Researcher: The target is hydroxymyristoyl-ACP dehydratase from Treponema sp.

Target sequence: MCANLHSIQNERIVSQSSDAQSKTKSVCLEVFISPESDFFDGHFPAFKLFPAVAQIYLVDRFAKKYLGLEGFAKEIKRVKFPSPVMPGATVLLSLEQDLLSGTLSFSLCDSVQKDKVYSSGTAVL

Starting minibinder: SEEDADEEMELLYFALLFGIDEDSPIYKIFKKLFEKYGGEESIEEIMNKIVLELYKEFKKAFS

The two are predicted to dock like this:
Amino acid sequence: MCANLHSIQNERIVSQSSDAQSKTKSVCLEVFISPESDFFDGHFPAFKLFPAVAQIYLVDRFAKKYLGLEGFAKEIKRVKFPSPVMPGATVLLSLEQDLLSGTLSFSLCDSVQKDKVYSSGTAVL
Amino acid sequence: SEEDADEEMELLYFALLFGIDEDSPIYKIFKKLFEKYGGEESIEEIMNKIVLELYKEFKKAFS
Repeated sequence: MCANLHSIQNERIVSQSSDAQSKTKSVCLEVFISPESDFFDGHFPAFKLFPAVAQIYLVDRFAKKYLGLEGFAKEIKRVKFPSPVMPGATVLLSLEQDLLSGTLSFSLCDSVQKDKVYSSGTAVL
Repeated sequence: SEEDADEEMELLYFALLFGIDEDSPIYKIFKKLFEKYGGEESIEEIMNKIVLELYKEFKKAFS
């Protein structure tokens, strides 16, 4: 079986915090969307961009890895995809968990042009 | 009709944004959901309703 099918593993922690008083956990990751990743090697249809569902996969995967989530989102609200992500982009993925409301806020933007938003939304856990 | 053609163009644009090929099983699910909600809601509202279901189908393709 393809053990590296979801093989984007080049993320670097930009910041990470946990605040017990506000009941929040957050992490910001720099991620290189490698043209050589399994998303572009012909397993999917021939895409020229990193698809929206793959962006959601990064949110899901990295929330589990860095914030310790065990579940899958029950609902995703206010999801937007204003700009396409091209292979070879380096992106910033920001994740913020609010433990009191049971939500995970996420955004993905370009690492250089930070006002260029690729996706954003809120997952209800 | 002209309205049907406009909706089909929006469907294709949205599928392109999600990287969904017309030949993929995920596209058939996407089209069915879009037809269910289309005409009553904006593309953004439809996207908010179906993104998690599309994601679940995406994950099945790799398991």

Modeller: Every structure and outcome here is a prediction, with no measured affinity behind it.

Researcher: How would you describe the impact of methionine in place of the binder's Phe18, with aspartate in place of Asn48?

Modeller: Strongly positive, most likely. Met18 keeps contact with target Ala52, adds a backbone hydrogen bond to it, and trades Val53 for Phe81. Asp48, in helix 3, retains the hydrogen bonds to the target's Arg78 and Val79 backbone, and its charge may suit that basic stretch. Both changes carry forward into the reference, the best design so far.

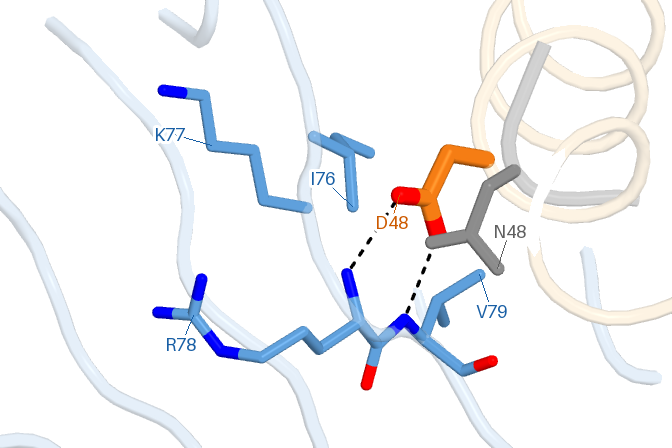
Aspartate in place of Asn48 near target Ile76 to Val79, with the old side chain gray, the new one orange and target residues blue. The close-ups each come from a single predicted structure, whose polar contacts are dashed; the description keeps to bonds found in a majority of the models.

Researcher: Compare the reference with serine in place of Val51 plus histidine in place of Leu52. Which binds more tightly?

Modeller: The reference, by far, in the predictions. The candidate finds no reliable placement. Val51 rests against target Ile56, Val79 and Phe81, and Leu52 against Glu75 and Ile76, so polar replacements probably undermine a largely hydrophobic patch.

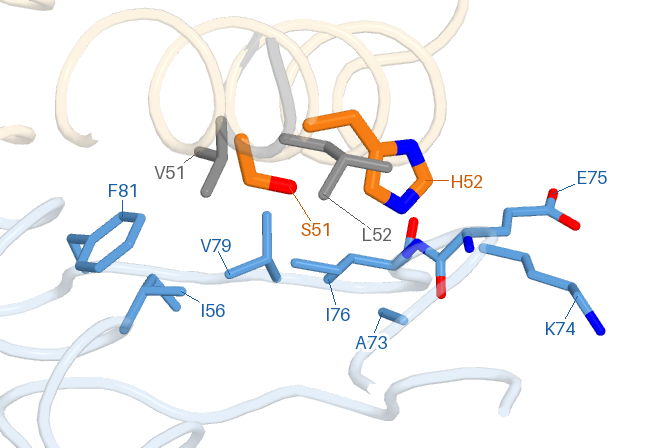
Serine in place of Val51 and histidine in place of Leu52, overlaid on the reference pose near target Ile56, Ile76 and Phe81.

Researcher: Consider alanine in place of Met18 and serine in place of Phe62. Do they raise, lower or preserve binding?

Modeller: They are predicted to lower it. Ala18 keeps the backbone hydrogen bond but loses packing against target Ala52 and Phe81. Ser62 retains target Phe44 but loses Cys2 and Leu5. Both smaller side chains cover less nonpolar surface.

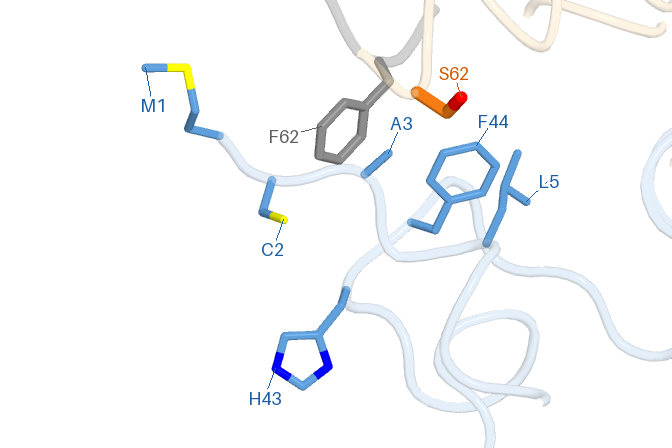
Serine in place of Phe62 near target Cys2, Leu5 and Phe44.

Researcher: What is the impact of phenylalanine in place of Ser24 and tyrosine in place of Phe58?

Modeller: Negative, most likely. Phe24, in a binder loop, gains target Pro45, while Tyr58 exchanges Phe47 for Tyr57. Elsewhere, the binder loses contacts from Met18 to Phe81 and Phe62 to Leu5, which may outweigh the gains.

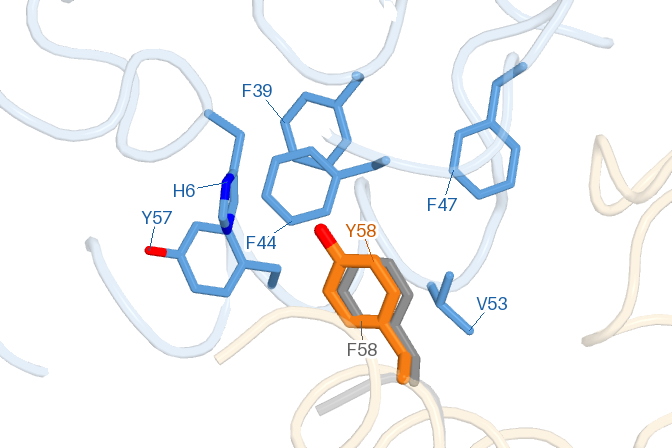
Tyrosine in place of Phe58 near target Phe39, Phe47, Val53 and Tyr57.

Researcher: Which binds more tightly, the reference or a candidate with alanine in place of Leu17 and asparagine in place of Asp48?

Modeller: The reference is expected to. Residue 17 only grazes the target either way. Asn48 keeps the backbone hydrogen bonds but loses target Ile76 and the negative charge beside Lys77. That fits a preference for aspartate without isolating it.

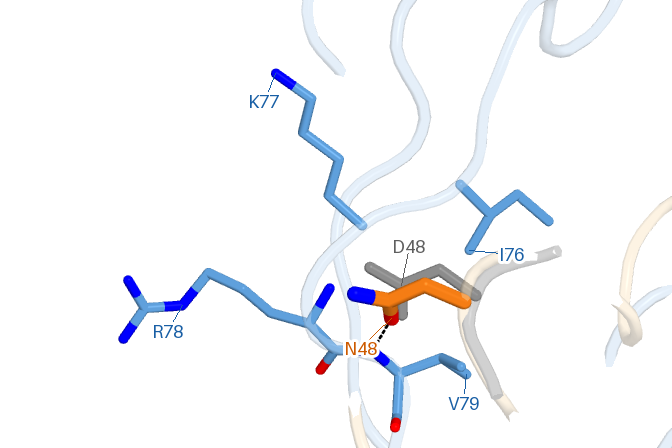
Asparagine in place of Asp48 near target Ile76 to Val79.

Researcher: Consider leucine in place of Pro25 and proline in place of Leu54. Which way does binding move?

Modeller: Sharply down, as modelled, with no dependable pose. In the reference, Pro25 touches target Pro45 and Leu54 touches Val53. Proline lacks a backbone amide hydrogen and may disrupt helix 3, which carries most of the interface.

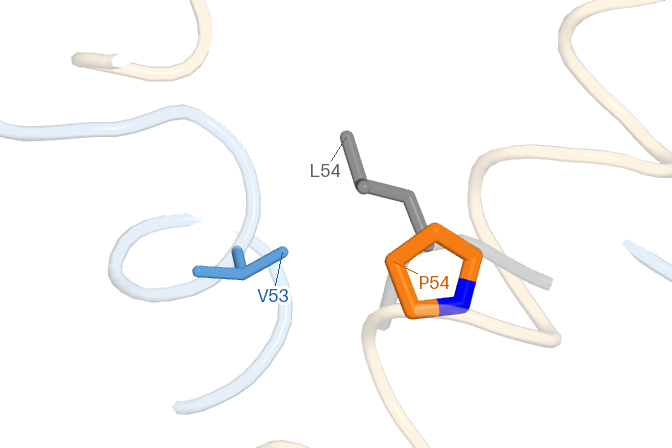
Proline in place of Leu54 near target Val53.

Researcher: How would you describe serine in place of Gly19, isoleucine in place of Val51 and isoleucine in place of Phe62?

Modeller: Positive, most likely. Ser19 settles against target Leu49 and Pro51, which glycine only brushed. Ile51 keeps valine's partners and reaches target Ile76, plausibly filling the hydrophobic patch better. Ile62 keeps target Phe44 and trades Cys2 and Leu5 for His6 and Tyr57. All three enter the reference and share the credit.

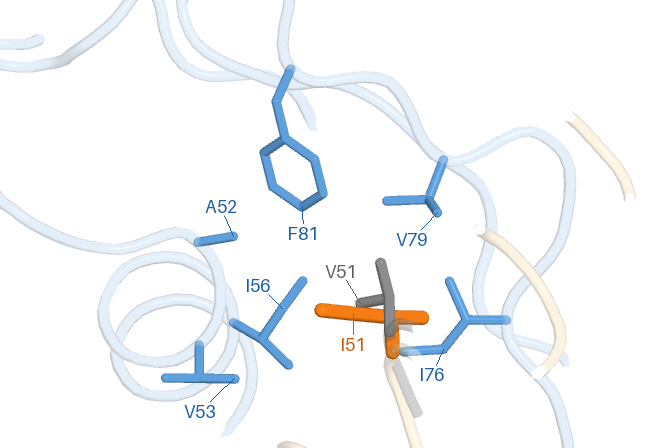
Isoleucine in place of Val51 near target Ile56, Ile76, Val79 and Phe81.

Researcher: Compare isoleucine in place of Met47 plus histidine in place of Tyr55 with the reference. Which holds tighter?

Modeller: The predictions heavily favor the reference; the candidate has no convincing pose. Met47 lies against target Val79 and Phe81. Tyr55 nestles among Ile56, Tyr57 and Phe72 and hydrogen bonds to Asp60, a span the shorter histidine may not manage.

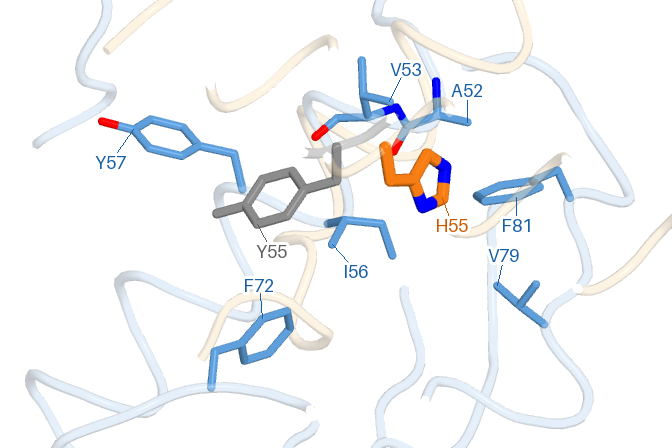
Histidine in place of Tyr55, overlaid on the reference pose near target Ile56, Tyr57 and Phe72.

Researcher: Consider phenylalanine in place of Leu54 and tyrosine in place of Phe58. Do they raise, lower or preserve binding?

Modeller: They lower predicted binding greatly. Residue 54 still touches target Val53, but residue 58 loses Phe39, Phe47, Ala54 and Tyr57, keeping only Val53. Two rings one helical turn apart may crowd each other.

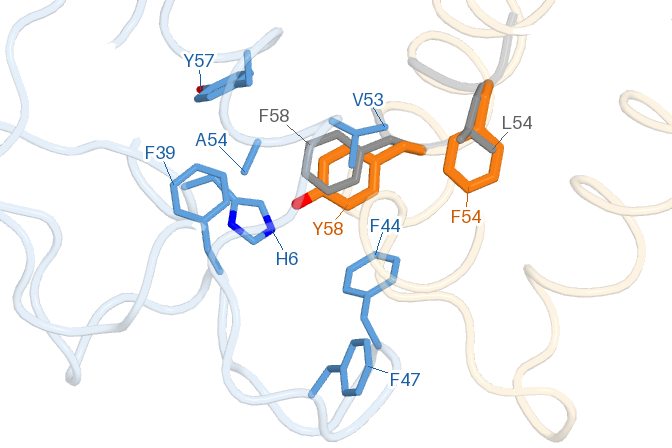
Phenylalanine in place of Leu54 and tyrosine in place of Phe58 near target Phe47, Val53 and Tyr57.

Researcher: What is the impact of aspartate in place of Ser19 and tyrosine in place of Leu52?

Modeller: Strongly negative, most likely. Tyr52 adds hydrogen bonds to the target's Ala73 and Lys74 backbone, but the pose shifts. Asp19 loses target Leu49 and Pro51, unpromising neighbors for a charge, and the binder's Met18 loses its hold on Ala52.

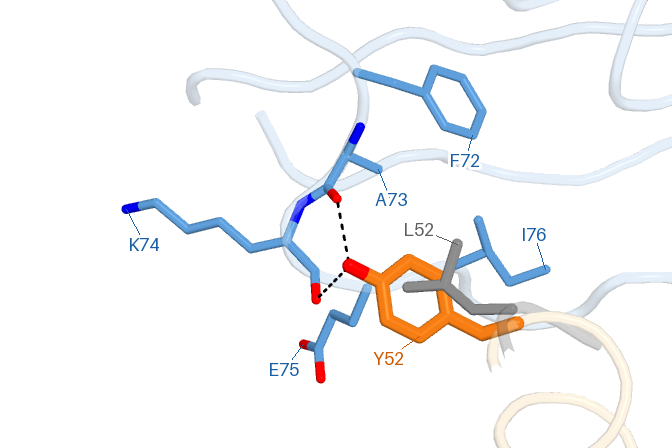
Tyrosine in place of Leu52 near target Ala73 to Ile76.

Researcher: Which binds more tightly, the reference or leucine in place of Ile51, aspartate in place of Glu53 and phenylalanine in place of Tyr55?

Modeller: The reference, by a wide predicted margin. Leu51 keeps its partners and adds target Ala52, while residue 53 makes no lasting contact either way. Phe55 retains the packing but lacks the hydroxyl that bonds to target Asp60, a plausible though unisolated cause.

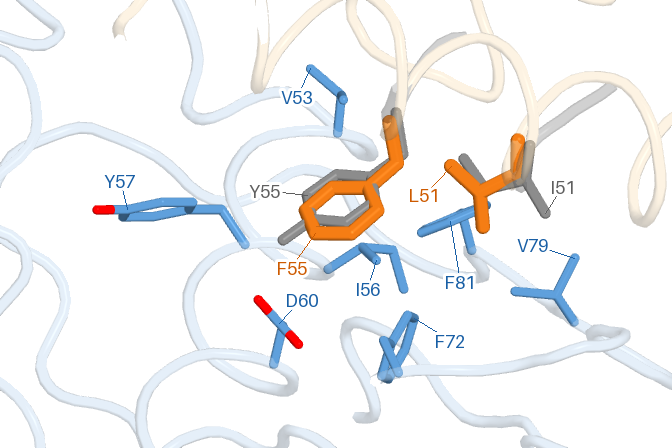
Leucine in place of Ile51 and phenylalanine in place of Tyr55 near target Ile56, Asp60 and Phe72.

Researcher: Consider phenylalanine in place of Leu17 and threonine in place of Leu52. What happens to binding?

Modeller: It is predicted to fall steeply. Phe17 loses leucine's faint contact with target Phe81. Thr52 hydrogen bonds to the target's Ile76 backbone but gives up packing along Ala73 to Ile76, apparently a poor trade. The Met18 hydrogen bond also disappears.

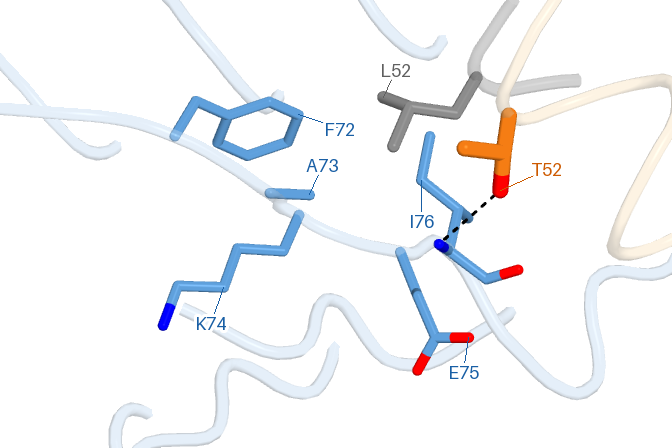
Threonine in place of Leu52 near target Ala73 to Ile76.

Researcher: How would you describe aspartate in place of Glu44 and phenylalanine in place of Leu54?

Modeller: Very negative, most likely. Asp44 gains a salt bridge to target Lys80, but Phe54 only skims Val53, and the Met18 hydrogen bond is lost. Both candidates carrying Phe54 fare much worse, suggesting the ring fits poorly.

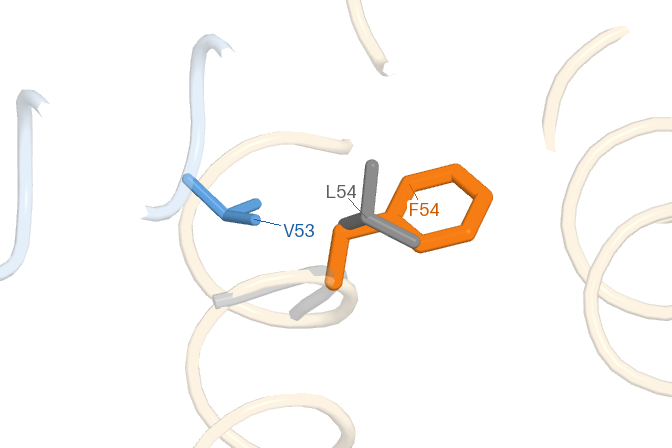
Phenylalanine in place of Leu54 near target Val53.

Researcher: Compare arginine in place of Glu44 plus arginine in place of Ile51 with the reference. Which binds more tightly?

Modeller: The reference is predicted to be far tighter, and the candidate gives no trustworthy pose. Arg51 would push a charge among target Ile56, Ile76, Val79 and Phe81. Glu44 has no stable contact, but arginine there might repel target Lys80.

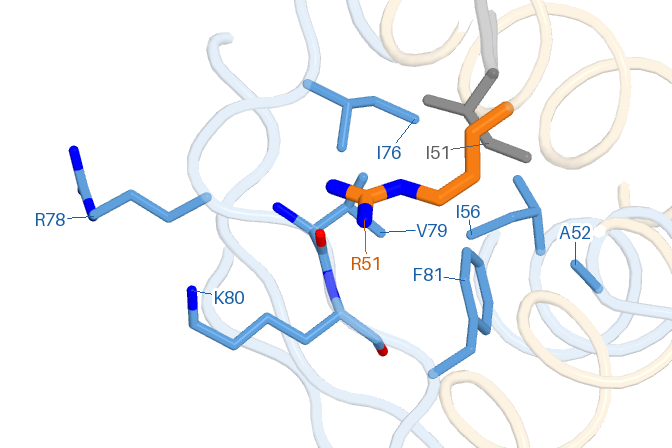
Arginine in place of Ile51, overlaid on the reference pose near target Ile56, Ile76, Val79 and Phe81.

Researcher: Consider tyrosine in place of Phe58 and leucine in place of Ala61. Do they raise, lower or preserve binding?

Modeller: They raise predicted binding, and both join the reference. Tyr58 loses target Phe39 but keeps its other partners and hydrogen bonds to His6. Leu61 packs against target Phe44, which alanine hardly reached, and the binder's Asp23 gains a salt bridge to Lys48. Earlier Tyr58 candidates lacked the His6 bond, so tyrosine's value probably depends on its neighbors.

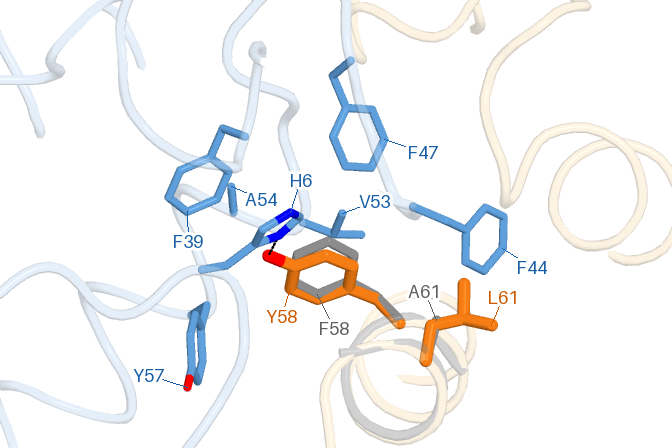
Tyrosine in place of Phe58 and leucine in place of Ala61 near target His6, Phe44 and Phe47.

Researcher: What is the impact of isoleucine in place of Leu17, leucine in place of Ile26 and histidine in place of Tyr55?

Modeller: Strongly negative, most likely, with no credible pose. Leu17 only grazes target Phe81, and Ile26 rests on Val53. Those swaps are conservative, so suspicion falls on His55, which again removes tyrosine's packing and its bond to target Asp60.

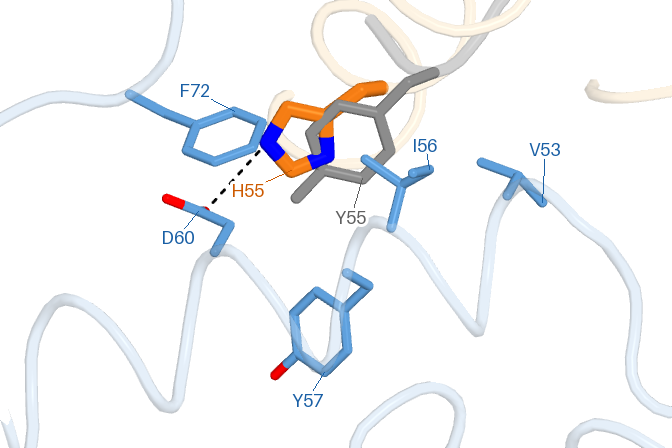
Histidine in place of Tyr55 near target Ile56, Tyr57, Asp60 and Phe72.

Researcher: Which design is best overall?

Modeller: The one carrying Met18, Ser19, Asp48, Ile51, Tyr58, Leu61 and Ile62. It is predicted to bind far better than the start, with a confidently modelled interface.

Final sequence: SEEDADEEMELLYFALLMSIDEDSPIYKIFKKLFEKYGGEESIEEIMDKIILELYKEYKKLIS

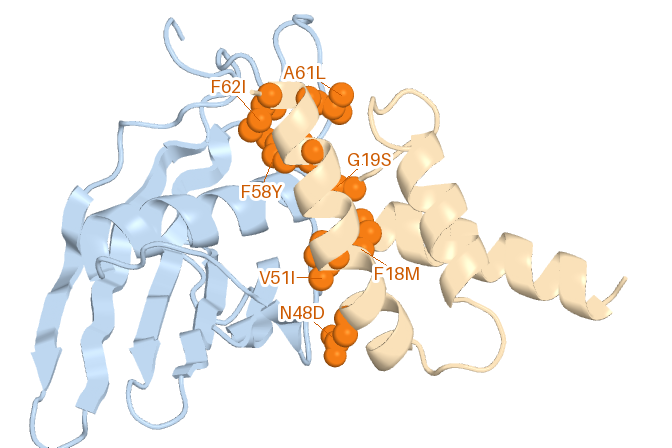
The final complex, with the target pale blue, the binder pale orange and side chains that differ from the start as orange spheres.

Researcher: What does this target want from a binder?

Modeller: The predictions favor an intact helix 3 with nonpolar Met47, Ile51 and Leu52 covering the target's Ile56, Ile76, Val79 and Phe81 patch. They favor tyrosine at 55 to reach target Asp60, and aspartate at 48 against the Arg78 and Val79 backbone. Further along, Tyr58, Leu61 and Ile62 work as a group around target His6 and Phe44, while Met18 and a small, uncharged residue at 19 hold the target's Leu49 to Ala52 stretch.

They disfavor polar or charged residues at 51 and 52, proline or phenylalanine at 54, and replacing Tyr55, though every such change comes with others. A new hydrogen bond or salt bridge does not appear to repay lost packing.